Designing a nanobody against the septum formation protein Maf

A tryptophan on a helix, with its broad, flat ring, is the most distinctive residue of the site examined here. It belongs to the target, the septum formation protein Maf from Mucorales, and the binder is a nanobody. All structures and binding effects below are model predictions, and experiments might show something different.

Target sequence: MPLELPVWRALANKTVVLASASPRRREILQAMGLQDFKVVPTLEPDENNPAAYDTKAAYVSDTAWMKAKEVWDRCQSDASLPKADVVIGADTVVVFNDTVLEKPKDAAHAVTMLRQLSGHTHTALTGVHILAQDIHYQFVTTTKVTFATLTEDDIQECAYGIQGPAALFVSNIEGDYWNVVGLPQHPLYKQLVELVKEKQWS

Starting nanobody: EVQLVESGGGLVQAGGSLGLSCSASGLIRRQNIMGWYRQAPGKQREFVARINPLGYTKYADTVKGRFTISRDNAKNTVYLQMNSLKPEDTAVYYCSSDSGLPDDYWGQGTLVTVSS

The two are predicted to dock like this:
């Protein structure tokens, strides 16, 4: 697909690195129009503790920063990795009743989580950090997601075949849909436009 | 260039309190992460606390609940309020900023001595 927006043209000759192994984040970034970027996953275990933070936004923002910074530092010092002009790091959490929900460990755990969320609204928060030479942008995006009341059959089928939000059972979304998938497109686009302007890249 | 200047260090008795400040000058951009590190004699420099421009904070386990980091973006100043001080908190305290990526900027440090 040809690059049509000025921001993608300006970034096409730069080394942009996504500090995430998430296939969904890769797909979202590609769909936005940035086709030629590198993926460098983090090496450090994610042992960041939500209890160390006053808010879930602080937790997700700092986790995203730790990922971006680790990858940035490695790309600057390790000749086997791309020499990054831009690193994008992200982290997403799901919050229900003021509690961060973990990824399901198995089908039984997924069933329990779906029973909790059935007929209720939960929140997806994504922290994003964009690092470039002498530049650091950051934001947190929040989206509310409401499940319809699920039958027991719906819950069992979702638990065995699908992890994460089941799109057929979401009755309402308030906020950025792409945030729920893993990377908020509009806020990221705005920050990349600002980056290109600040760097005077064309 | 960015200059970071710490102040507020000194001698304090165990159980006491002390407030540190760090003034930043030069080409400071509003989206920097700023923080505090410390180095006791004969030990490696260790993380104490950090704060981002939106006010989100992180603390080392050894100081959480006793120390509070804050910032005043209008004054380009970061603060560290240290309560319930212990002799183990004795160290030179350094202010840091990531405004100079890839390398962080550092202050000269301010000595805190906690006597028993």
């Amino acid at each position: 697909m040809p690059l049509e927006l000025p921001v993608w043209r300006a970034l096409a000759n730069k080394t942009v690195v996504l500090a995430s192994a998430s296939p969904r984040r890769r797909e979202i970034l590609q769909a936005m129009g940035l086709q030629d970027f590198k993926v460098v996953p983090t090496l450090e275990p994610d042992e960041n503790n939500p209890a160390a933070y006053d808010t879930k936004a602080a937790y997700v923002s700092d986790t995203a920063w730790m990922k971006a910074k680790e990858v940035w530092d490695r790309c600057q010092s390790d000749a086997s990795l791309p020499k990054a002009d831009v690193v994008i790091g992200a982290d997403t959490v799901v919050v229900f009743n003021d509690t961060v929900l973990e990824k399901p460990k198995d089908a039984a755990h997924a069933v329990t989580m779906l029973r909790q969320l059935s007929g209720h609204t939960h929140t997806a928060l994504t922290g994003v950090h964009i690092l470039a030479q002498d530049i650091h942008y950051q934001f947190v995006t929040t989206t509310k997601v409401t499940f319809a009341t699920l039958t027991e059959d719906d819950i069992q089928e979702c638990a065995y075949g699908i992890q994460g939000p089941a799109a057929l059972f979401v009755s309402n979304i308030e906020g950025d849909y792409w945030n729920v998938v893993g990377l908020p497109q509009h806020p990221l686009y705005k920050q990349l436009v600002e980056l290109v302007k600040e760097k005077q890249w064309s | 260039e960015v200059q970071l200047v710490e102040s507020g260090g000194g001698l304090v008795q165990a159980g006491g309190s002390l407030g540190l400040s760090c003034s930043a000058s030069g080409l400071i951009r509003r989206q920097n992460i700023m923080g505090w590190y410390r180095q006791a004699p004969g030990k490696q420099r260790e993380f104490v606390a950090r704060i981002n421009p939106l006010g989100y904070t992180k603390y080392a386990d050894t100081v959480k609940g006793r120390f509070t980091i804050s910032r005043d973006n209008a004054k380009n100043t970061v603060y560290l309020q240290m309560n319930s001080l212990k002799p183990e908190d004795t160290a030179v305290y350094y202010c840091s900023s990531d405004s100079g990526l890839p390398d962080d900027y550092w202050g000269q440090g301010t000595l805190v001595t906690v006597s028993s």

Residues are numbered sequentially along each chain, without an antibody numbering scheme. Every substitution is in the binder, whose three variable loops are CDR1, CDR2 and CDR3. Each round is compared with the parent sequence, meaning the best design so far.

Round 1. What happens when L101P and P102D shift a proline and add an acid in CDR3? Result: The predicted effect is negative, and the starting sequence stays. Neither design has a reliable placement on the target, so contacts cannot explain the difference.

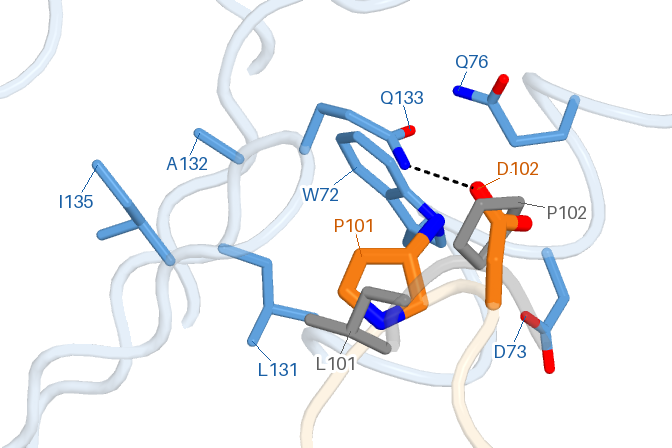
L101P and P102D near target W72, L131 and Q133, with old side chains gray, new ones orange and target residues blue. These views use one predicted model apiece and draw its polar contacts as dashes; the text goes by what most predictions agree on, which may be fewer bonds.

Round 2. Does R29L, exchanging a positive charge in CDR1 for a hydrophobic side chain, help? Result: The variant scores below the parent sequence and is dropped. How the binder sits remains uncertain with either residue, leaving the cause unknown.

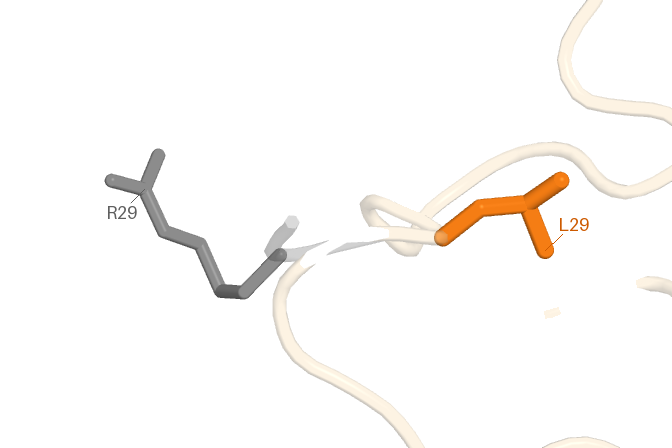
R29L, with the old binder laid onto the new pose and no target residue close enough to draw.

Round 3. How does CDR1 fare with N32V and I33F, which remove an amide and add an aromatic ring? Result: The pair is predicted to impair binding and is not kept. There is still no dependable interface to interpret.

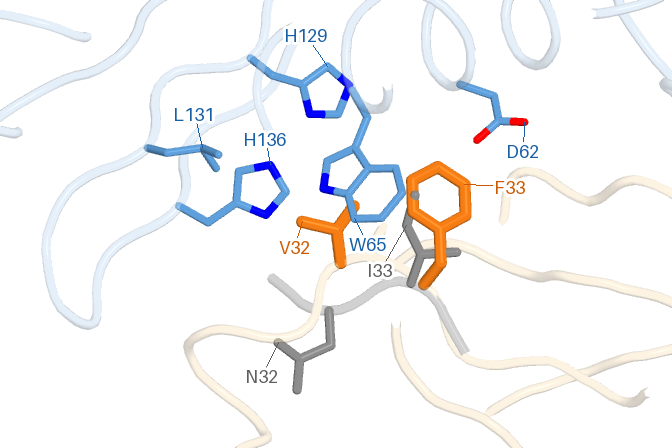
N32V and I33F near target D62, W65 and H136, with the old binder laid onto the new pose.

Round 4. What follows from T57A in CDR2 together with D98Q and S99T in CDR3? Result: The modelled interaction gets stronger, and all three carry forward. The binder now settles into a defined position. Its Q98 rests against target W65, its T99 grazes target H136, and its A57 lightly meets target A52, Y53, D54 and A58. A neutral amide may suit the tryptophan better than an acid would, but no substitution can be credited alone.

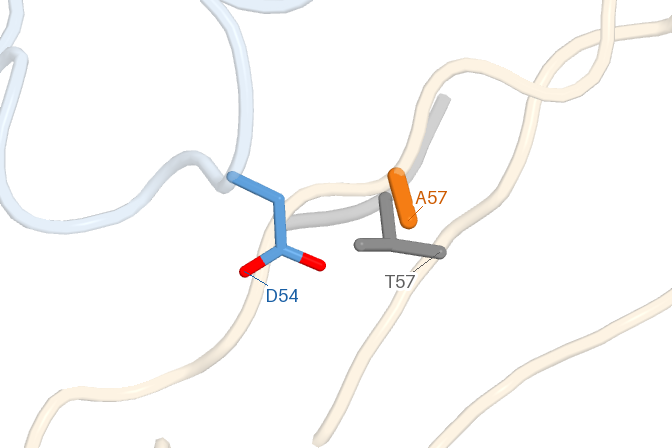
T57A beside target D54.

Round 5. What do N32V in CDR1 and L101P in CDR3 do in this background? Result: Predicted affinity is higher, and both join the parent sequence. Binder L101 only skimmed target K69, W72, Q133 and D134, whereas P101 sits against W72, plausibly because a proline ring fits well on an aromatic face. Binder position 32 has no consistent contact before or after, and framework K64 loses its packing with target A51.

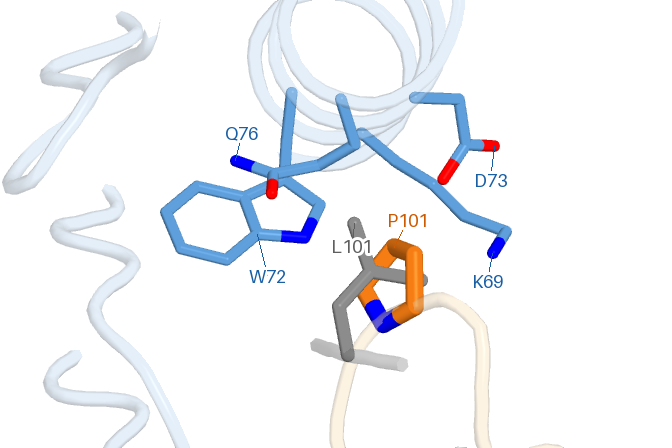
L101P near target K69, W72, D73 and Q76.

Round 6. How does the design respond to I33F in CDR1 with P53D in CDR2? Result: The predicted effect is positive, so both are kept. Binder F33 lies against target W65 and H136, as isoleucine did, and D53 hydrogen-bonds to target Q138 where proline only packed. Binder V32 gains contact with target H136, while R29 and Q98 stop packing against target D134 and W65, respectively. The aromatic pairing, the new hydrogen bond or both could explain the gain.

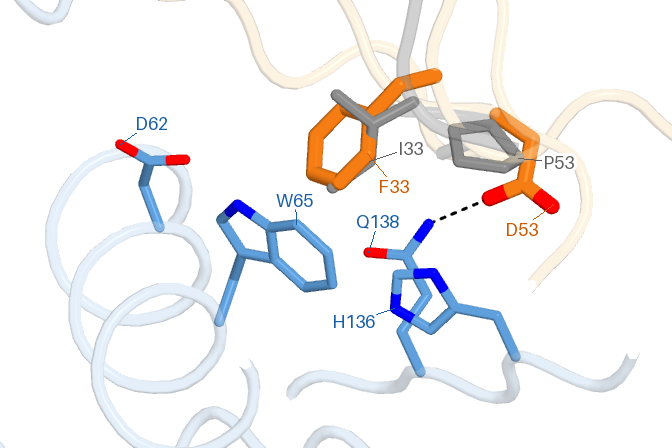
I33F and P53D with target D62, W65, H136 and Q138.

Round 7. Does shortening a polar CDR2 side chain through N52S matter? Result: This single substitution is predicted to improve binding and carries forward. Binder N52 both hydrogen-bonded to target Q138 and pressed against it, while S52 keeps just the bond. Serine may supply the same polar link with less crowding.

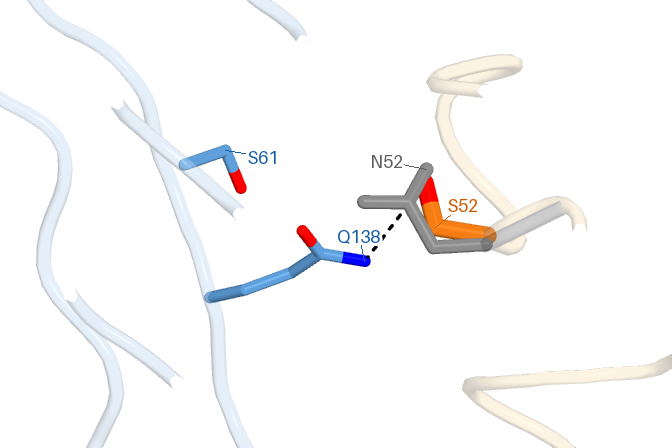
N52S beside target S61 and Q138.

Round 8. What about K58R, which swaps one positive side chain for another in CDR2? Result: Predicted affinity is about the same, and lysine stays. Either residue forms a salt bridge with target D62 and leans on target Y53. Arginine adds hydrogen bonds to target N48 and Y53 but gives up packing with target A52, and binder V32 loses its packing with target Q138. These gains and losses may cancel.

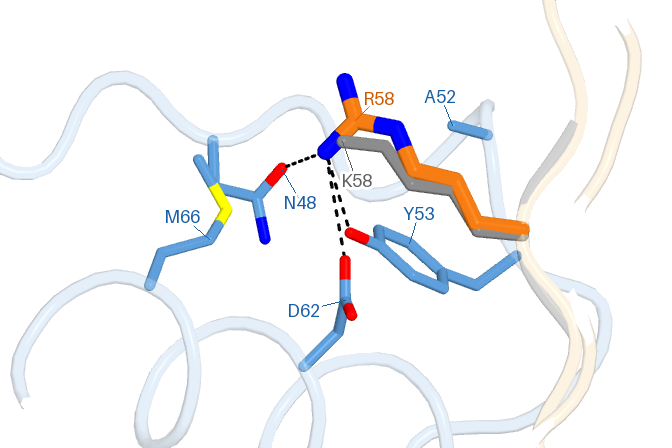
K58R among target N48, A52, Y53 and D62.

Round 9. What if Y56L removes a tyrosine from CDR2 while T99Y adds one to CDR3? Result: The modelled interaction gets weaker, and the parent sequence stands. Binder L56 still reaches target A57 and A58 but misses S61 and V140, which the tyrosine also covered. Binder Y99 lies against target D134, which threonine merely brushed, yet that apparently does not make up the loss.

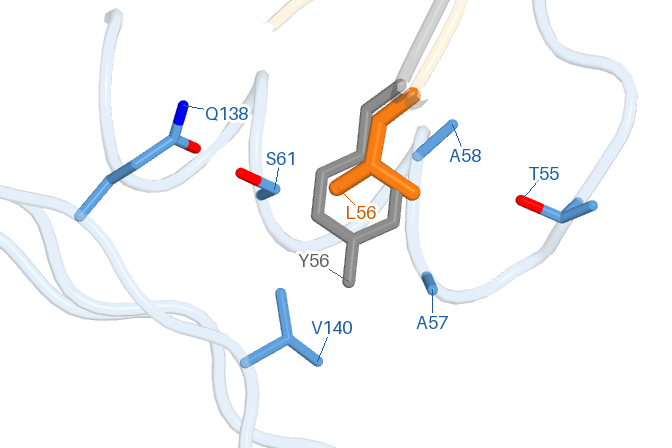
Y56L near target A57, A58, S61 and V140.

Round 10. Where do P101V and P102D, replacing both CDR3 prolines, lead? Result: The variant scores above the parent sequence and replaces it. Binder V101 keeps the packing with target W72 and L131, adds H136, and trades a backbone hydrogen bond with target D134 for one with K69. Where binder P102 made only glancing contact, D102 hydrogen-bonds to target Q133, although it sits near the like charge of target D134. Binder T99 and G100 gain backbone hydrogen bonds to target H136 and W65, respectively, while binder V32 and R50 lose some packing. Removing the prolines may free the loop to fit more closely.

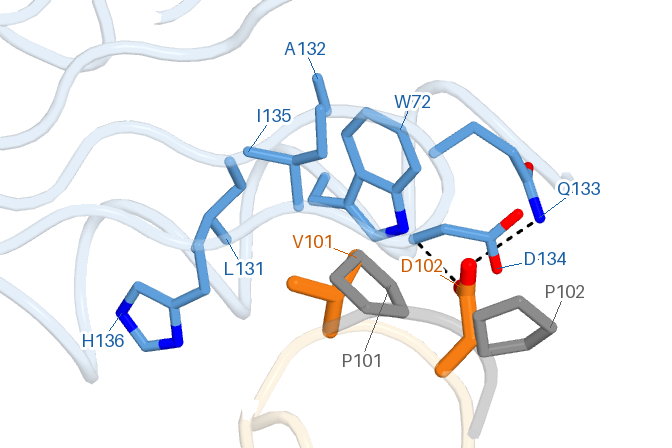
P101V and P102D with target W72, L131, Q133, D134 and H136.

Round 11. What comes of trimming polar groups from CDR2 with D53G and Y56F? Result: Predicted affinity is far lower, and neither is kept. Binder G53 cannot make the side-chain hydrogen bond to target Q138, whereas F56 retains the tyrosine's packing partners. Farther off, binder R29 moves its salt bridge from target D134 to E198, D102 approaches target K69 and D73, and T99 loses its bond to target H136. The missing aspartate is a plausible cause, though the tyrosine hydroxyl may matter too.

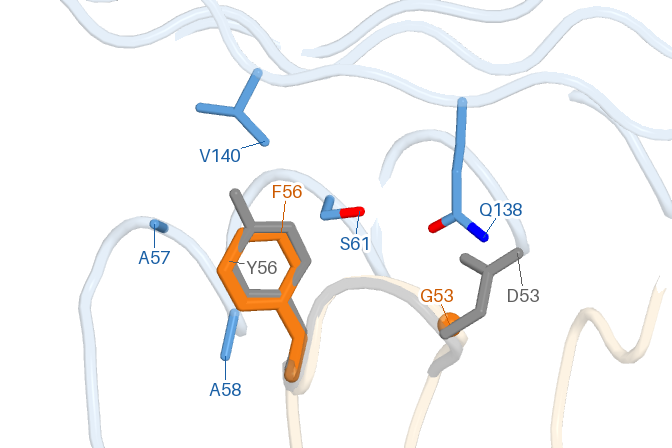
D53G and Y56F near target A57, A58, S61, Q138 and V140.

Round 12. How does V32P in CDR1 combine with K58R in CDR2? Result: The predicted effect is negative, leaving the parent sequence unchanged. Binder P32 stays against target H136 and adds a backbone hydrogen bond to Q138, while R58 keeps the bridge to target D62. In CDR3, however, G100 shifts its backbone bond from target W65 to K69, and V101 loses its links to target K69 and H136. Since K58R alone made little difference earlier, the proline is the likelier cause.

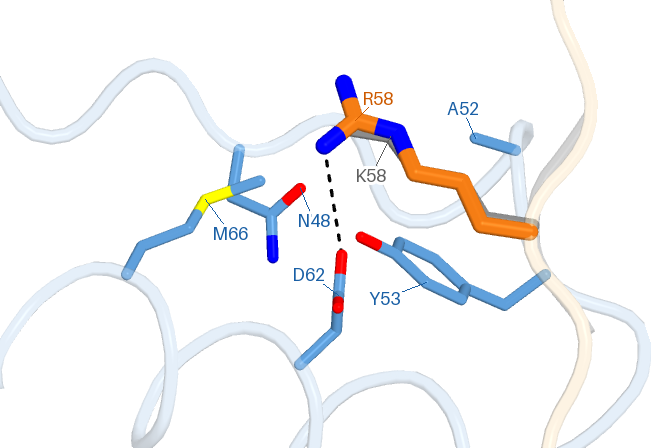
K58R with target N48, A52, Y53 and D62.

Round 13. What is the effect of two branched residues, Y56T in CDR2 and G100I in CDR3? Result: The modelled interaction gets much weaker, and the pair is discarded. The binder no longer has a trustworthy placement. Threonine is probably too small to cover the tyrosine's patch, and isoleucine may not fit where glycine bonded through its backbone to target W65.

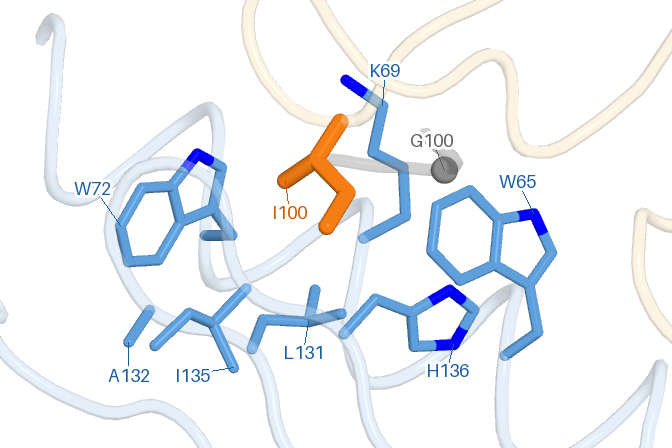
G100I near target W65, K69, W72 and H136.

Round 14. Do F33L in CDR1 and G100S in CDR3 change the picture? Result: They are predicted to impair binding greatly and are left behind. Binder L33 keeps target W65 but loses H136, and S100 rests on target D134 instead of bonding to W65. Binder T99 and V101 also lose their hold on target H136, and K64 loses a hydrogen bond to the backbone of target A51. Either substitution could have loosened the fit around the histidine.

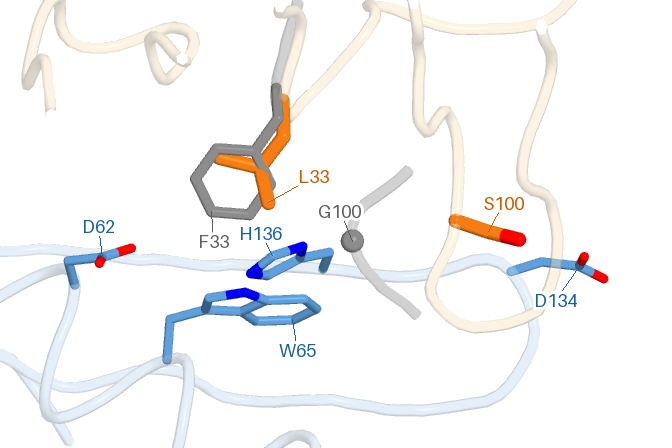
F33L and G100S with target D62, W65, D134 and H136.

Round 15. How do longer polar residues, Y56Q in CDR2 and G100K in CDR3, perform? Result: This design scores far below the parent sequence, which is retained. Its position on the target is too uncertain to read contacts from. As in round 13, losing a broad ring, crowding the glycine's place or both may be responsible.

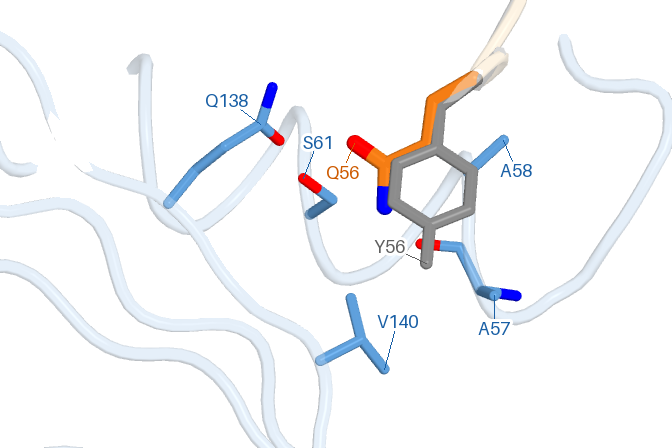
Y56Q near target A57, A58, S61 and V140, with the variant laid onto the earlier design's pose.

Round 16. What happens with R50V in CDR2 and V101T in CDR3? Result: The predicted effect is strongly negative, and neither carries forward. No reliable binding arrangement remains. Valine cannot reproduce the salt bridge from binder R50 to target D62. Threonine resembles valine in shape but would bring a hydroxyl toward the nonpolar target W72 and L131, so both changes could be costly.

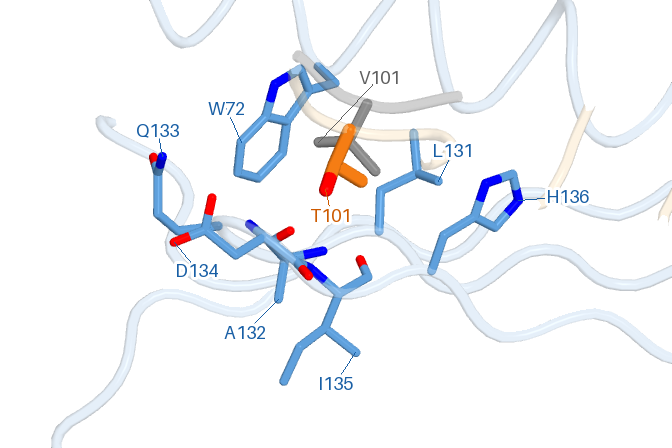
V101T near target W72, L131 and H136, with the variant laid onto the earlier design's pose.

Round 17. Does CDR1 benefit from R29S and V32P? Result: Predicted affinity is lower, so the parent sequence stays. Binder S29 loses the arginine's packing and salt bridge with target D134. Binder P32 still meets target H136, but G100 loses its bond to target W65, and V101 its links to target K69 and H136. The same losses in round 12 suggest that this proline disturbs CDR3.

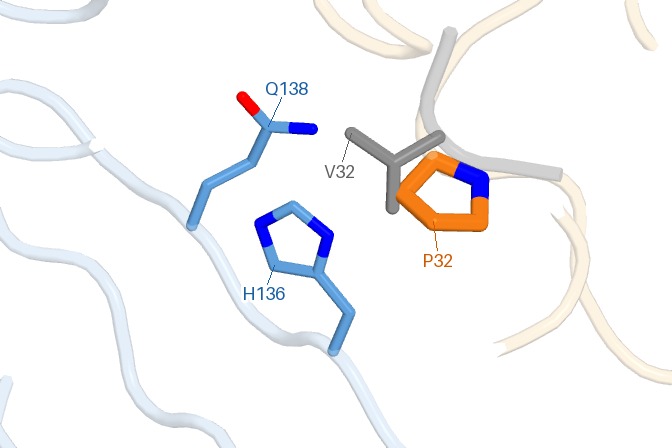
V32P beside target H136 and Q138.

Round 18. What does one substitution in each loop, R30L, L54K and D102T, produce? Result: The modelled interaction gets far weaker, and the set is rejected. Binder L30 loses the arginine's faint contacts, K54 lies against target Q138 as leucine did, and T102 no longer hydrogen-bonds to target Q133. Binder R29 also lets go of target D134, and T99 loses its bond to target H136. Relieving the like-charge pairing at binder position 102 apparently cannot offset these changes, whose separate costs are unknown.

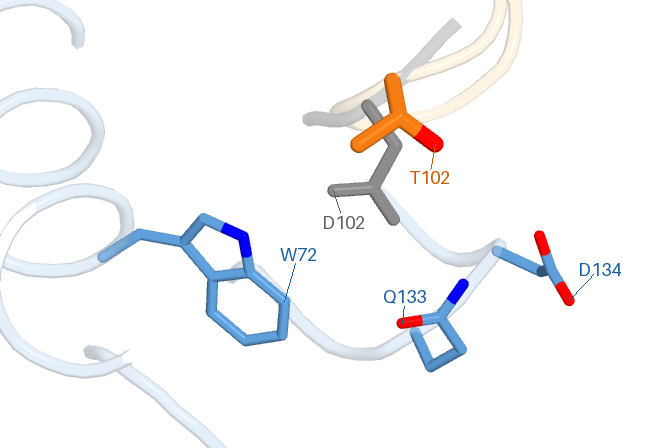
D102T near target W72, Q133 and D134.

The best design is the one from round 10, which scores far above the start and has a confidently predicted interface. It carries N32V, I33F, N52S, P53D, T57A, D98Q, S99T, L101V and P102D.

Final sequence: EVQLVESGGGLVQAGGSLGLSCSASGLIRRQVFMGWYRQAPGKQREFVARISDLGYAKYADTVKGRFTISRDNAKNTVYLQMNSLKPEDTAVYYCSSQTGVDDDYWGQGTLVTVSS

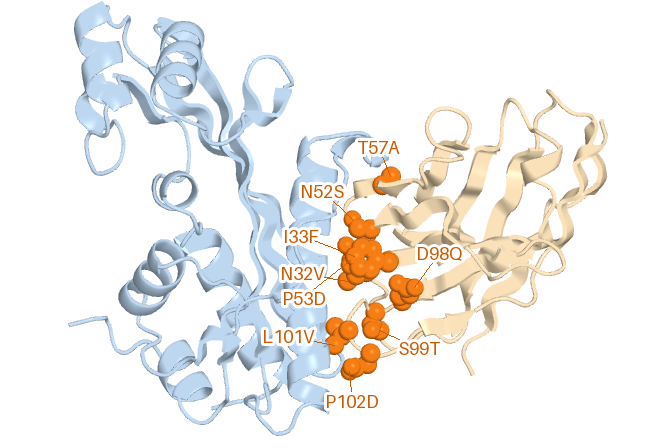
The whole final complex, with the target pale blue, the binder pale orange and side chains that differ from the start as orange spheres.

What, then, does this target want? Around target W65, H136, W72 and L131, the predictions favor nonpolar cover from the binder: an aromatic F33 and compact valines at 32 and 101, with G100 and T99 supplying backbone hydrogen bonds. At target Q138, they favor short hydrogen-bonding partners, binder S52 and D53, with L54 alongside. Binder Y56 provides the broad ring spanning target A57, A58, S61 and V140. Charged residues complete the modelled interface: binder R50 and K58 pair with target D62, R29 with target D134, and K64 with target D54, while D102 hydrogen-bonds to target Q133.

The predictions disfavor designs that put a side chain at binder position 100 or proline at 32, replace Y56, make 101 polar, or remove the charge at 29, 50 or 53. Most of these lessons are inferred from combined substitutions, and context matters: N32V, I33F and P102D all appear in early losing rounds, yet belong to the design the predictions favor most.